Researcher: The site on SinR, an HTH-type transcriptional regulator from Bacteroidales, mixes lysines, glutamate and polar side chains across helices and loops. How can an antibody Fv grip that surface and repay the cost of displacing its water?

The target, possibly one domain of the protein, is: MIIKEVCKEKGITVSQLAEKMGIKQESLSRAINGNPTLETLGKIAAALNVPMWQLFASPNEVYPQSNTAGITCPHCGKNITIKAE

The starting Fv is: VH: EVQLVESGAEVKKPGASVKVSCKASGYTFTDYSMHWVRQAPGQRLEWMGWIDPDSGKAKYSQKFQDRVTITRDTSASTAYMELSSLRSEDTAIYYCARLVLRINLGGDYDSEYDKDYWGQGTLVTVSS VL: QSALTQPASVSGSPGQSITISCTGTSSDIGGYSIISWFQQHPGKAPKLMLYDVRKAASGVSSRFSGSKSGNTASLTISGLQAEDEADYYCSSLSNSFVVVFGGGTKLTVL

Modeller: All structures and binding outcomes here come from computation rather than measurement. Numbering is sequential along each chain. Binder residues carry VH or VL, and the rest are the target's. Each variant is compared with the baseline, the best design so far.

Researcher: What does VL F97W do in CDR-L3?

Modeller: Predicted binding is essentially unchanged. VL Phe97 lies against Lys10, Ile12, Lys20 and Leu48. Tryptophan keeps all but Leu48, while VH Arg102 loses Gly22. The larger ring seems to fit without adding anything, so the baseline stays.

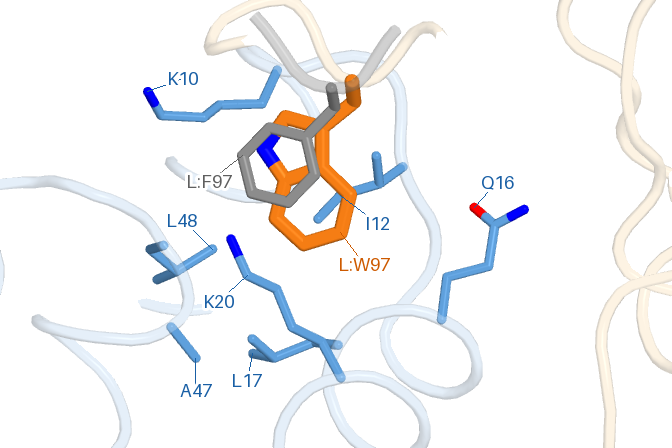
VL F97W near Lys10, Ile12, Lys20 and Leu48, with the old side chain gray, the new one orange and target residues blue. Only one of the repeated predictions is pictured each time, with dashes for its possible hydrogen bonds; some don't hold up in repeat predictions, and the text doesn't count them.

Researcher: And VH I103D + VH L105Y + VL S96D?

Modeller: The variant performs about the same in silico and is not kept. The pose shifts: position VH 103 gives up its backbone hydrogen bond to Lys20 and its packing on Lys20 and Ala47. VH Tyr105 trades leucine's packing on Met21 and Lys43 for contact with Ile23 and hydrogen bonds to Lys43 and the Gly22 backbone. VL Asp96 has no lasting contact. Gains and losses may cancel.

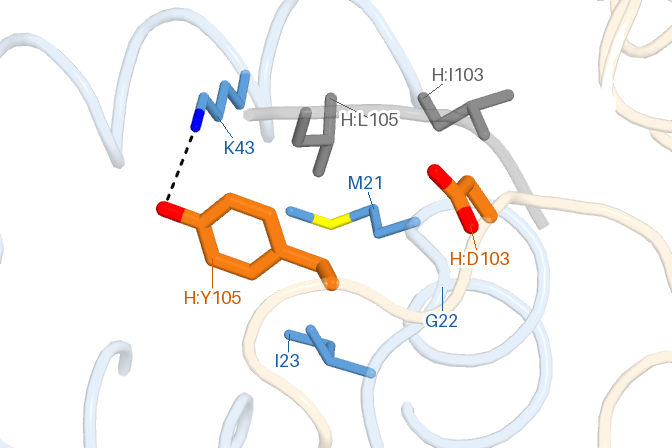
VH L105Y + VH I103D near Met21, Gly22, Ile23 and Lys43, with the old binder overlaid on the new pose.

Researcher: How does VH S33Q + VH L101R + VL F97Y fare?

Modeller: Predicted affinity decreases sharply, with no reliable pose. VH Ser33 normally hydrogen-bonds to Gln16 and Glu19, and VH Leu101 grazes Glu19 and Lys20. All the replacements are larger, so crowding is plausible, but no single mutation can be blamed.

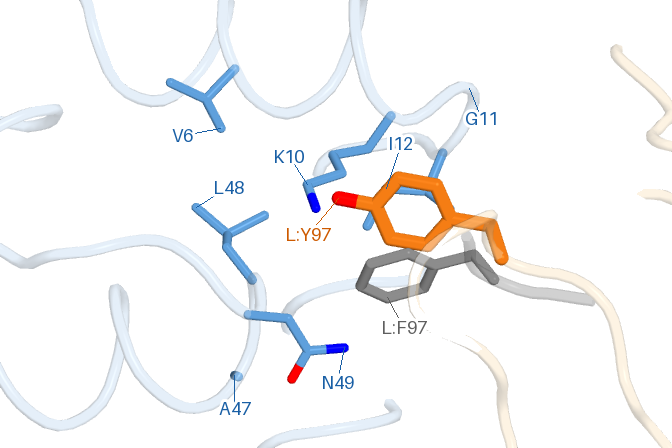
VL F97Y overlaid on the baseline pose near Lys10, Ile12 and Leu48.

Researcher: What about VH S33T + VH I103A + VL S94G?

Modeller: This is predicted to weaken binding greatly, and no convincing complex forms. Threonine adds a methyl beside the Gln16 and Glu19 bonds, alanine removes most of the side chain covering Lys20 and Ala47, and glycine may loosen a loop that brushes Asn49. Any could contribute.

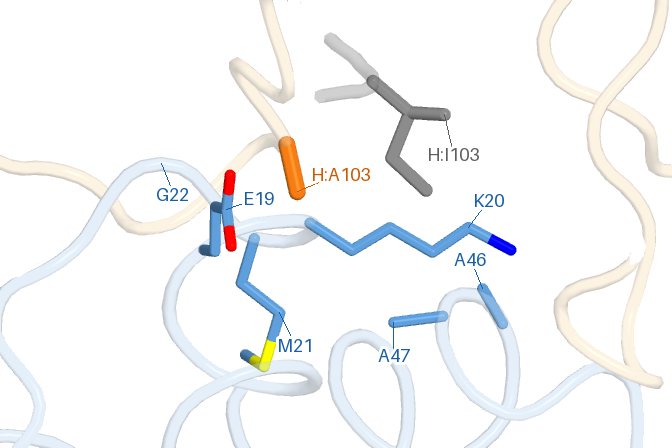
VH I103A overlaid on the baseline pose near Lys20 and Ala47.

Researcher: What happens with VH L101Y alone, in CDR-H3?

Modeller: It underperforms badly in silico, leaving the pose unresolved. The leucine only grazes Glu19 and Lys20, so lost contacts explain little. Perhaps a rigid aromatic ring cannot fit there.

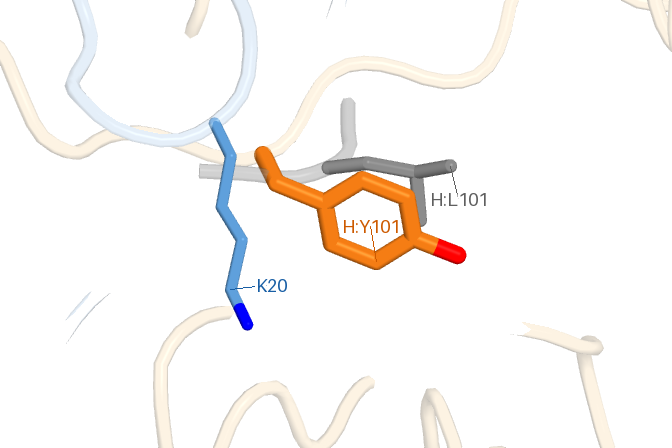
VH L101Y overlaid on the baseline pose beside Lys20.

Researcher: And VH S33P + VL N95L + VL S96N?

Modeller: Predicted binding is greatly reduced, without a dependable pose. Proline lacks both serine's hydroxyl and a backbone NH, which could disrupt bonding to Gln16 and Glu19. Leucine cannot reproduce the side-chain hydrogen bond from VL Asn95 to Asn49, while VL Ser96 only skims Lys10. Their effects cannot be separated.

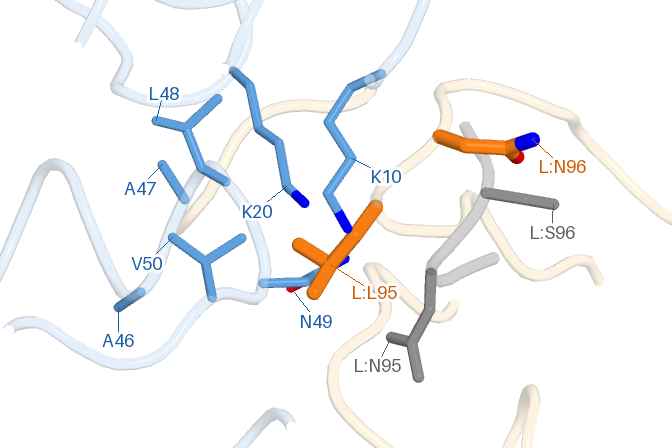
VL N95L + VL S96N overlaid on the baseline pose near Lys10 and Asn49.

Researcher: What does VH D52S + VL N95Y + VL F97V give?

Modeller: A large decrease in predicted affinity, and no settled pose. The variant alters the hydrogen bond partners of Thr13 and Asn49, VH Asp52 and VL Asn95 respectively, and removes the ring covering Ile12 and Leu48. The damage could come from either chain.

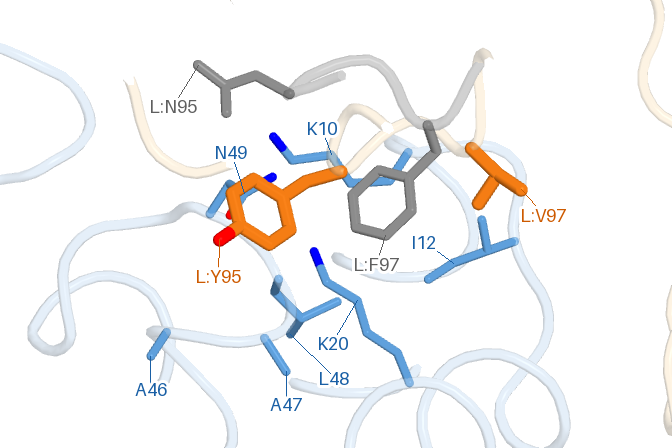
VL N95Y + VL F97V overlaid on the baseline pose near Ile12, Leu48 and Asn49.

Researcher: What about VH W50N in CDR-H2?

Modeller: Predicted binding holds level, so the baseline stands. Tryptophan rests on Gln16, whereas asparagine makes no persistent contact, and VH Ser33 loses its Gln16 bond. VL Phe97 now packs on Gln16 instead of Lys10, possibly compensating for the missing ring.

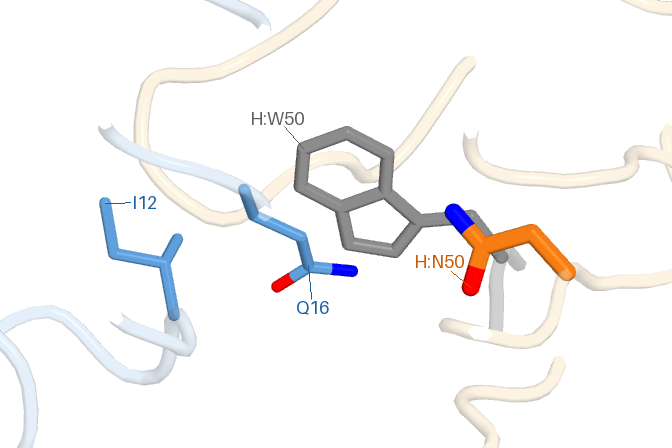
VH W50N beside Ile12 and Gln16.

Researcher: And VH S33Y by itself, in CDR-H1?

Modeller: Binding is predicted to weaken severely, with no credible pose. Serine holds its hydroxyl close to the backbone, and both bond to Glu19. Tyrosine carries its hydroxyl much farther out, on a ring that probably crowds this helix.

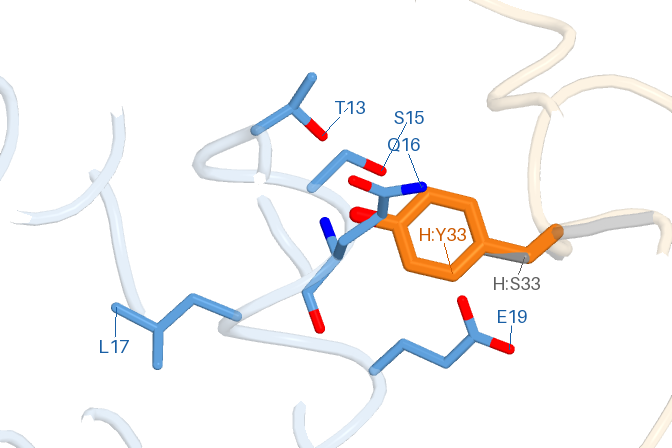
VH S33Y overlaid on the baseline pose near Gln16 and Glu19.

Researcher: How does VH D52S do alone?

Modeller: It underperforms by a wide margin in silico and yields no reliable complex. Aspartate hydrogen-bonds to Thr13 and nestles against Thr13 and Gln16. Serine is shorter and uncharged, and either difference might matter.

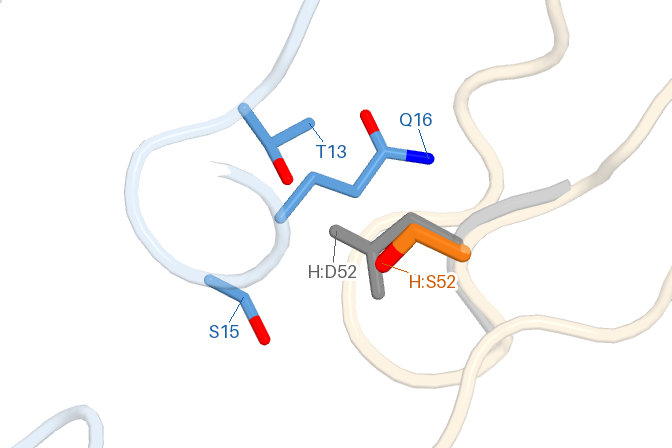
VH D52S overlaid on the baseline pose near Thr13, Ser15 and Gln16.

Researcher: And VH D52N?

Modeller: Predicted affinity decreases steeply here too, with the pose undetermined. Asparagine preserves the size but loses the charge and swaps an acceptor oxygen for a donor group. Together with the serine result, this suggests that the carboxylate itself matters beside Thr13, at the start of a helix, where negative charge is often favorable.

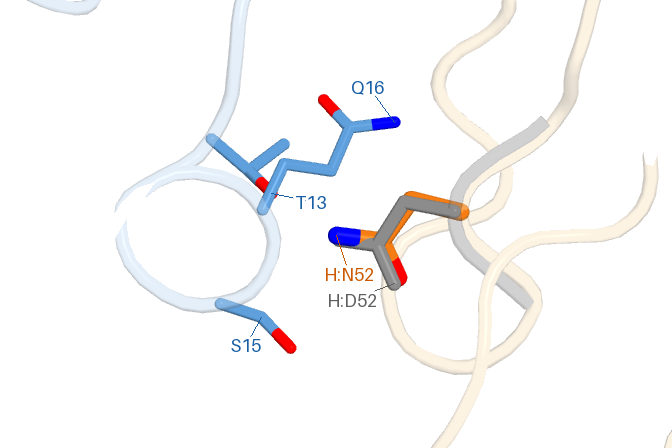
VH D52N overlaid on the baseline pose near Thr13, Ser15 and Gln16.

Researcher: What does VL Y32D do in CDR-L1?

Modeller: Predicted affinity increases, and this becomes the baseline. Tyrosine lies against Ala46 and Asn49, while aspartate keeps only Asn49. Elsewhere VH Asp54 gains a hydrogen bond to Gln25, VH Leu101 packs on Glu19 and VH Tyr113 reaches Gly22, although some Lys10 and Lys20 contacts go. The smaller side chain may let VH settle closer, and its charge may suit the lysine-rich surface.

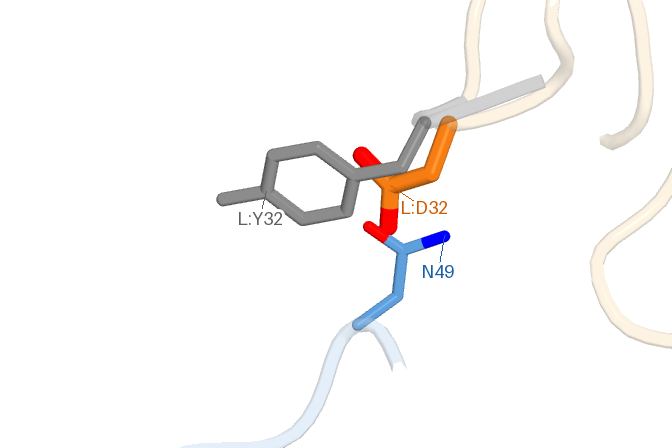
VL Y32D beside Asn49, with the old binder overlaid on the new pose.

Researcher: What about VL I34V + VL R54S + VL K55R?

Modeller: Predicted binding is about the same, and the mutations are dropped. Either side chain at VL 34 merely brushes Lys20, and the CDR-L2 positions have no stable target contact. Elsewhere, bonds to Lys10 return while the Gln25 bond disappears, apparently an even trade.

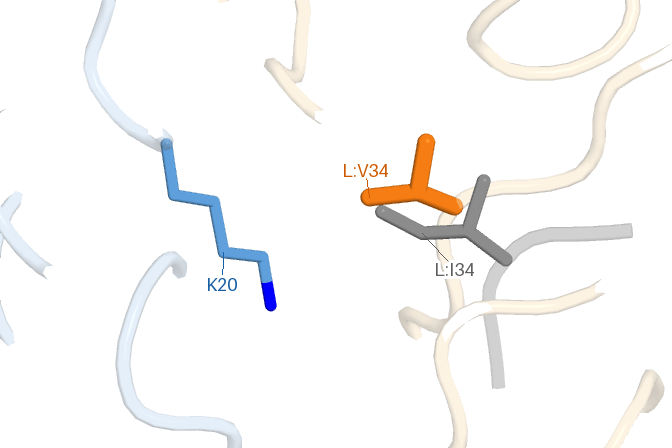
VL I34V beside Lys20.

Researcher: And VH Y109G + VL I34V + VL I35V?

Modeller: It matches the baseline in silico without replacing it. Neither VH 109 nor VL 35 holds the target before or after, and VL Val34 still only skims Lys20. The same trade between Lys10 and Gln25 appears, and these trimmed side chains seem to contribute little in this pose.

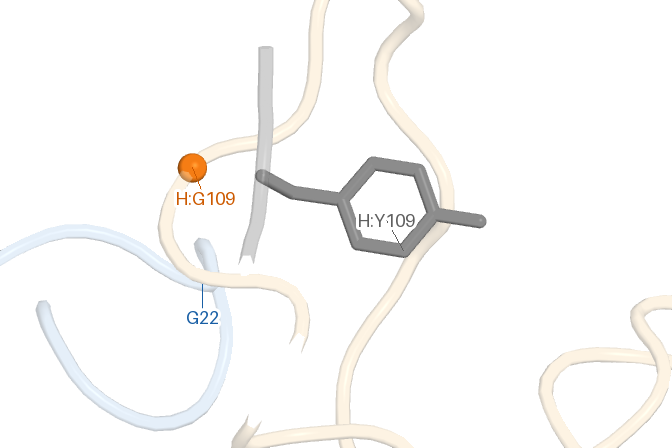
VH Y109G near Gly22, with the old binder overlaid on the new pose.

Researcher: How does VH D31S + VH L101G + VH L105V fare?

Modeller: Predicted binding is drastically reduced, with no trustworthy pose. Glycine removes the side chain resting on Glu19, valine shortens the one reaching Met21 and Kys43's neighborhood, and serine removes a charge near Lys24. Lost packing or a floppier CDR-H3 could be responsible, but neither is isolated.

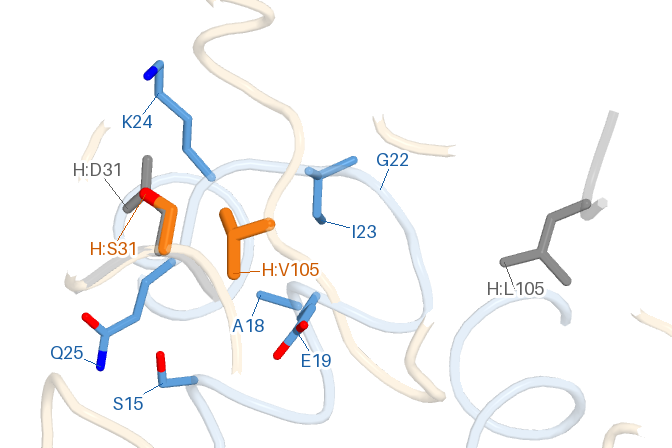
VH L105V + VH D31S overlaid on the baseline pose near Glu19, Gly22 and Lys24.

Researcher: What about VH Y32H + VH D108S + VL R54S?

Modeller: It outperforms the baseline in silico, and all three mutations are carried forward. VH Tyr32 packs on Glu19, which histidine only grazes, and the other positions have no lasting target contact before or after. Those contacts do not explain the gain, and no mutation can take sole credit.

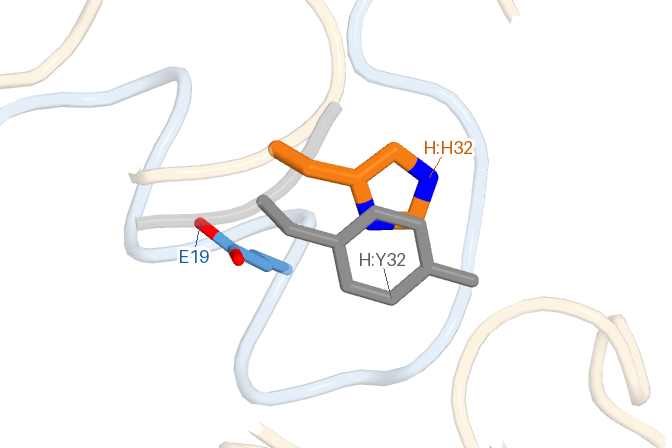
VH Y32H beside Glu19.

Researcher: And VH D31Y + VH R102Y + VH Y113S?

Modeller: The combination is predicted to weaken binding greatly, and no clear pose emerges. In this baseline, VH Asp31 forms a salt bridge with Lys24, VH Arg102 lies on Met21 and Gly22, and VH Tyr113 covers Glu19, Gly22 and Ile23 while bonding to the Ile23 backbone. Losing the charge pair or disturbing that packing could each be costly.

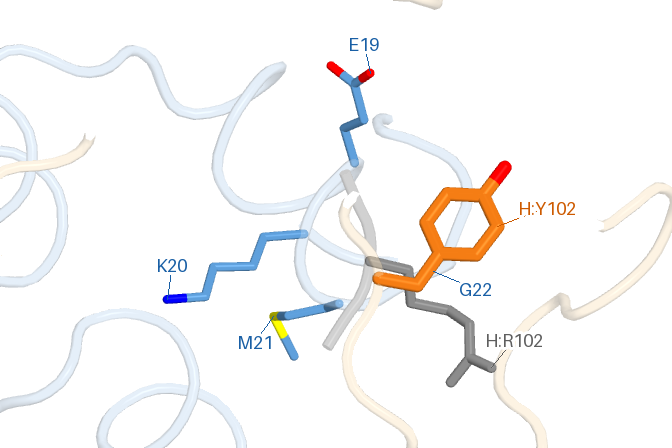
VH R102Y near Glu19, Lys20, Met21 and Gly22.

Researcher: What does VL S96D do alone?

Modeller: Predicted affinity is effectively unchanged, so the baseline stays. Both side chains only skim Lys10, Gly11 and Ile12. No salt bridge forms, which suggests that placing an acid near a lysine is not enough.

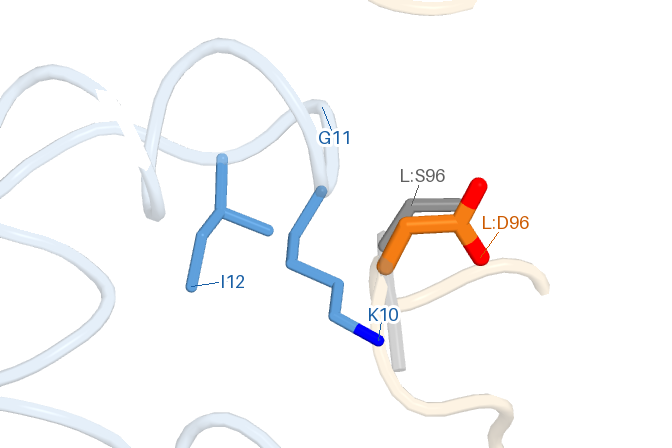
VL S96D near Lys10, Gly11 and Ile12.

Researcher: Which design comes out best overall?

Modeller: The one carrying VL Y32D + VH Y32H + VH D108S + VL R54S. It far outperforms the start in silico, although its predicted interface is only moderately confident.

Its sequence is: VH: EVQLVESGAEVKKPGASVKVSCKASGYTFTDHSMHWVRQAPGQRLEWMGWIDPDSGKAKYSQKFQDRVTITRDTSASTAYMELSSLRSEDTAIYYCARLVLRINLGGSYDSEYDKDYWGQGTLVTVSS VL: QSALTQPASVSGSPGQSITISCTGTSSDIGGDSIISWFQQHPGKAPKLMLYDVSKAASGVSSRFSGSKSGNTASLTISGLQAEDEADYYCSSLSNSFVVVFGGGTKLTVL

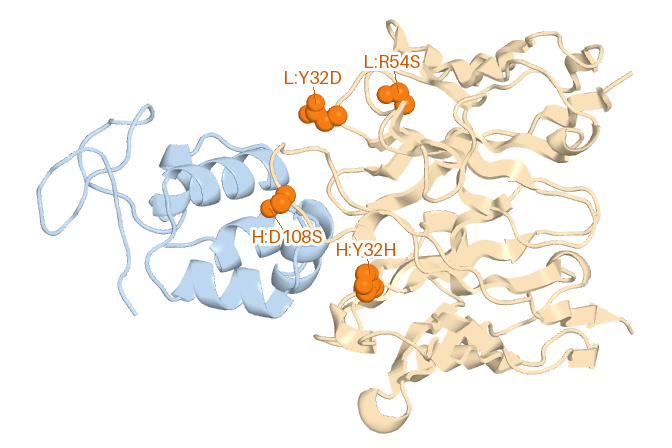
The final complex, with the target pale blue, the binder pale orange and side chains that differ from the start as orange spheres.

Researcher: So what does this target want from a binder?

Modeller: The predictions favor precise polar contacts around the Thr13 to Glu19 stretch: a carboxylate at VH 52 for Thr13 and a small serine at VH 33 for Gln16 and Glu19. They also favor leucine over tyrosine at VH 101, and aspartate over tyrosine at VL 32, where it ends up hydrogen-bonding to Asn49.

The modelled interface further rests on aliphatic VH Ile103 and VH Leu105 against Lys20, Met21, Lys43 and Ala47, on VH Arg102 and VH Tyr113 around Gly22, and on VH Asp31 pairing with Lys24. VL Asn95 and an aromatic at VL 97 meet Lys20. Evidence for these is weaker, coming mostly from contacts and combined mutations, while VH 50 and VL 96 tolerate the substitutions tried. Above all, the predictions argue against neutralizing VH Asp52 or putting a bulky ring at VH 33 or VH 101.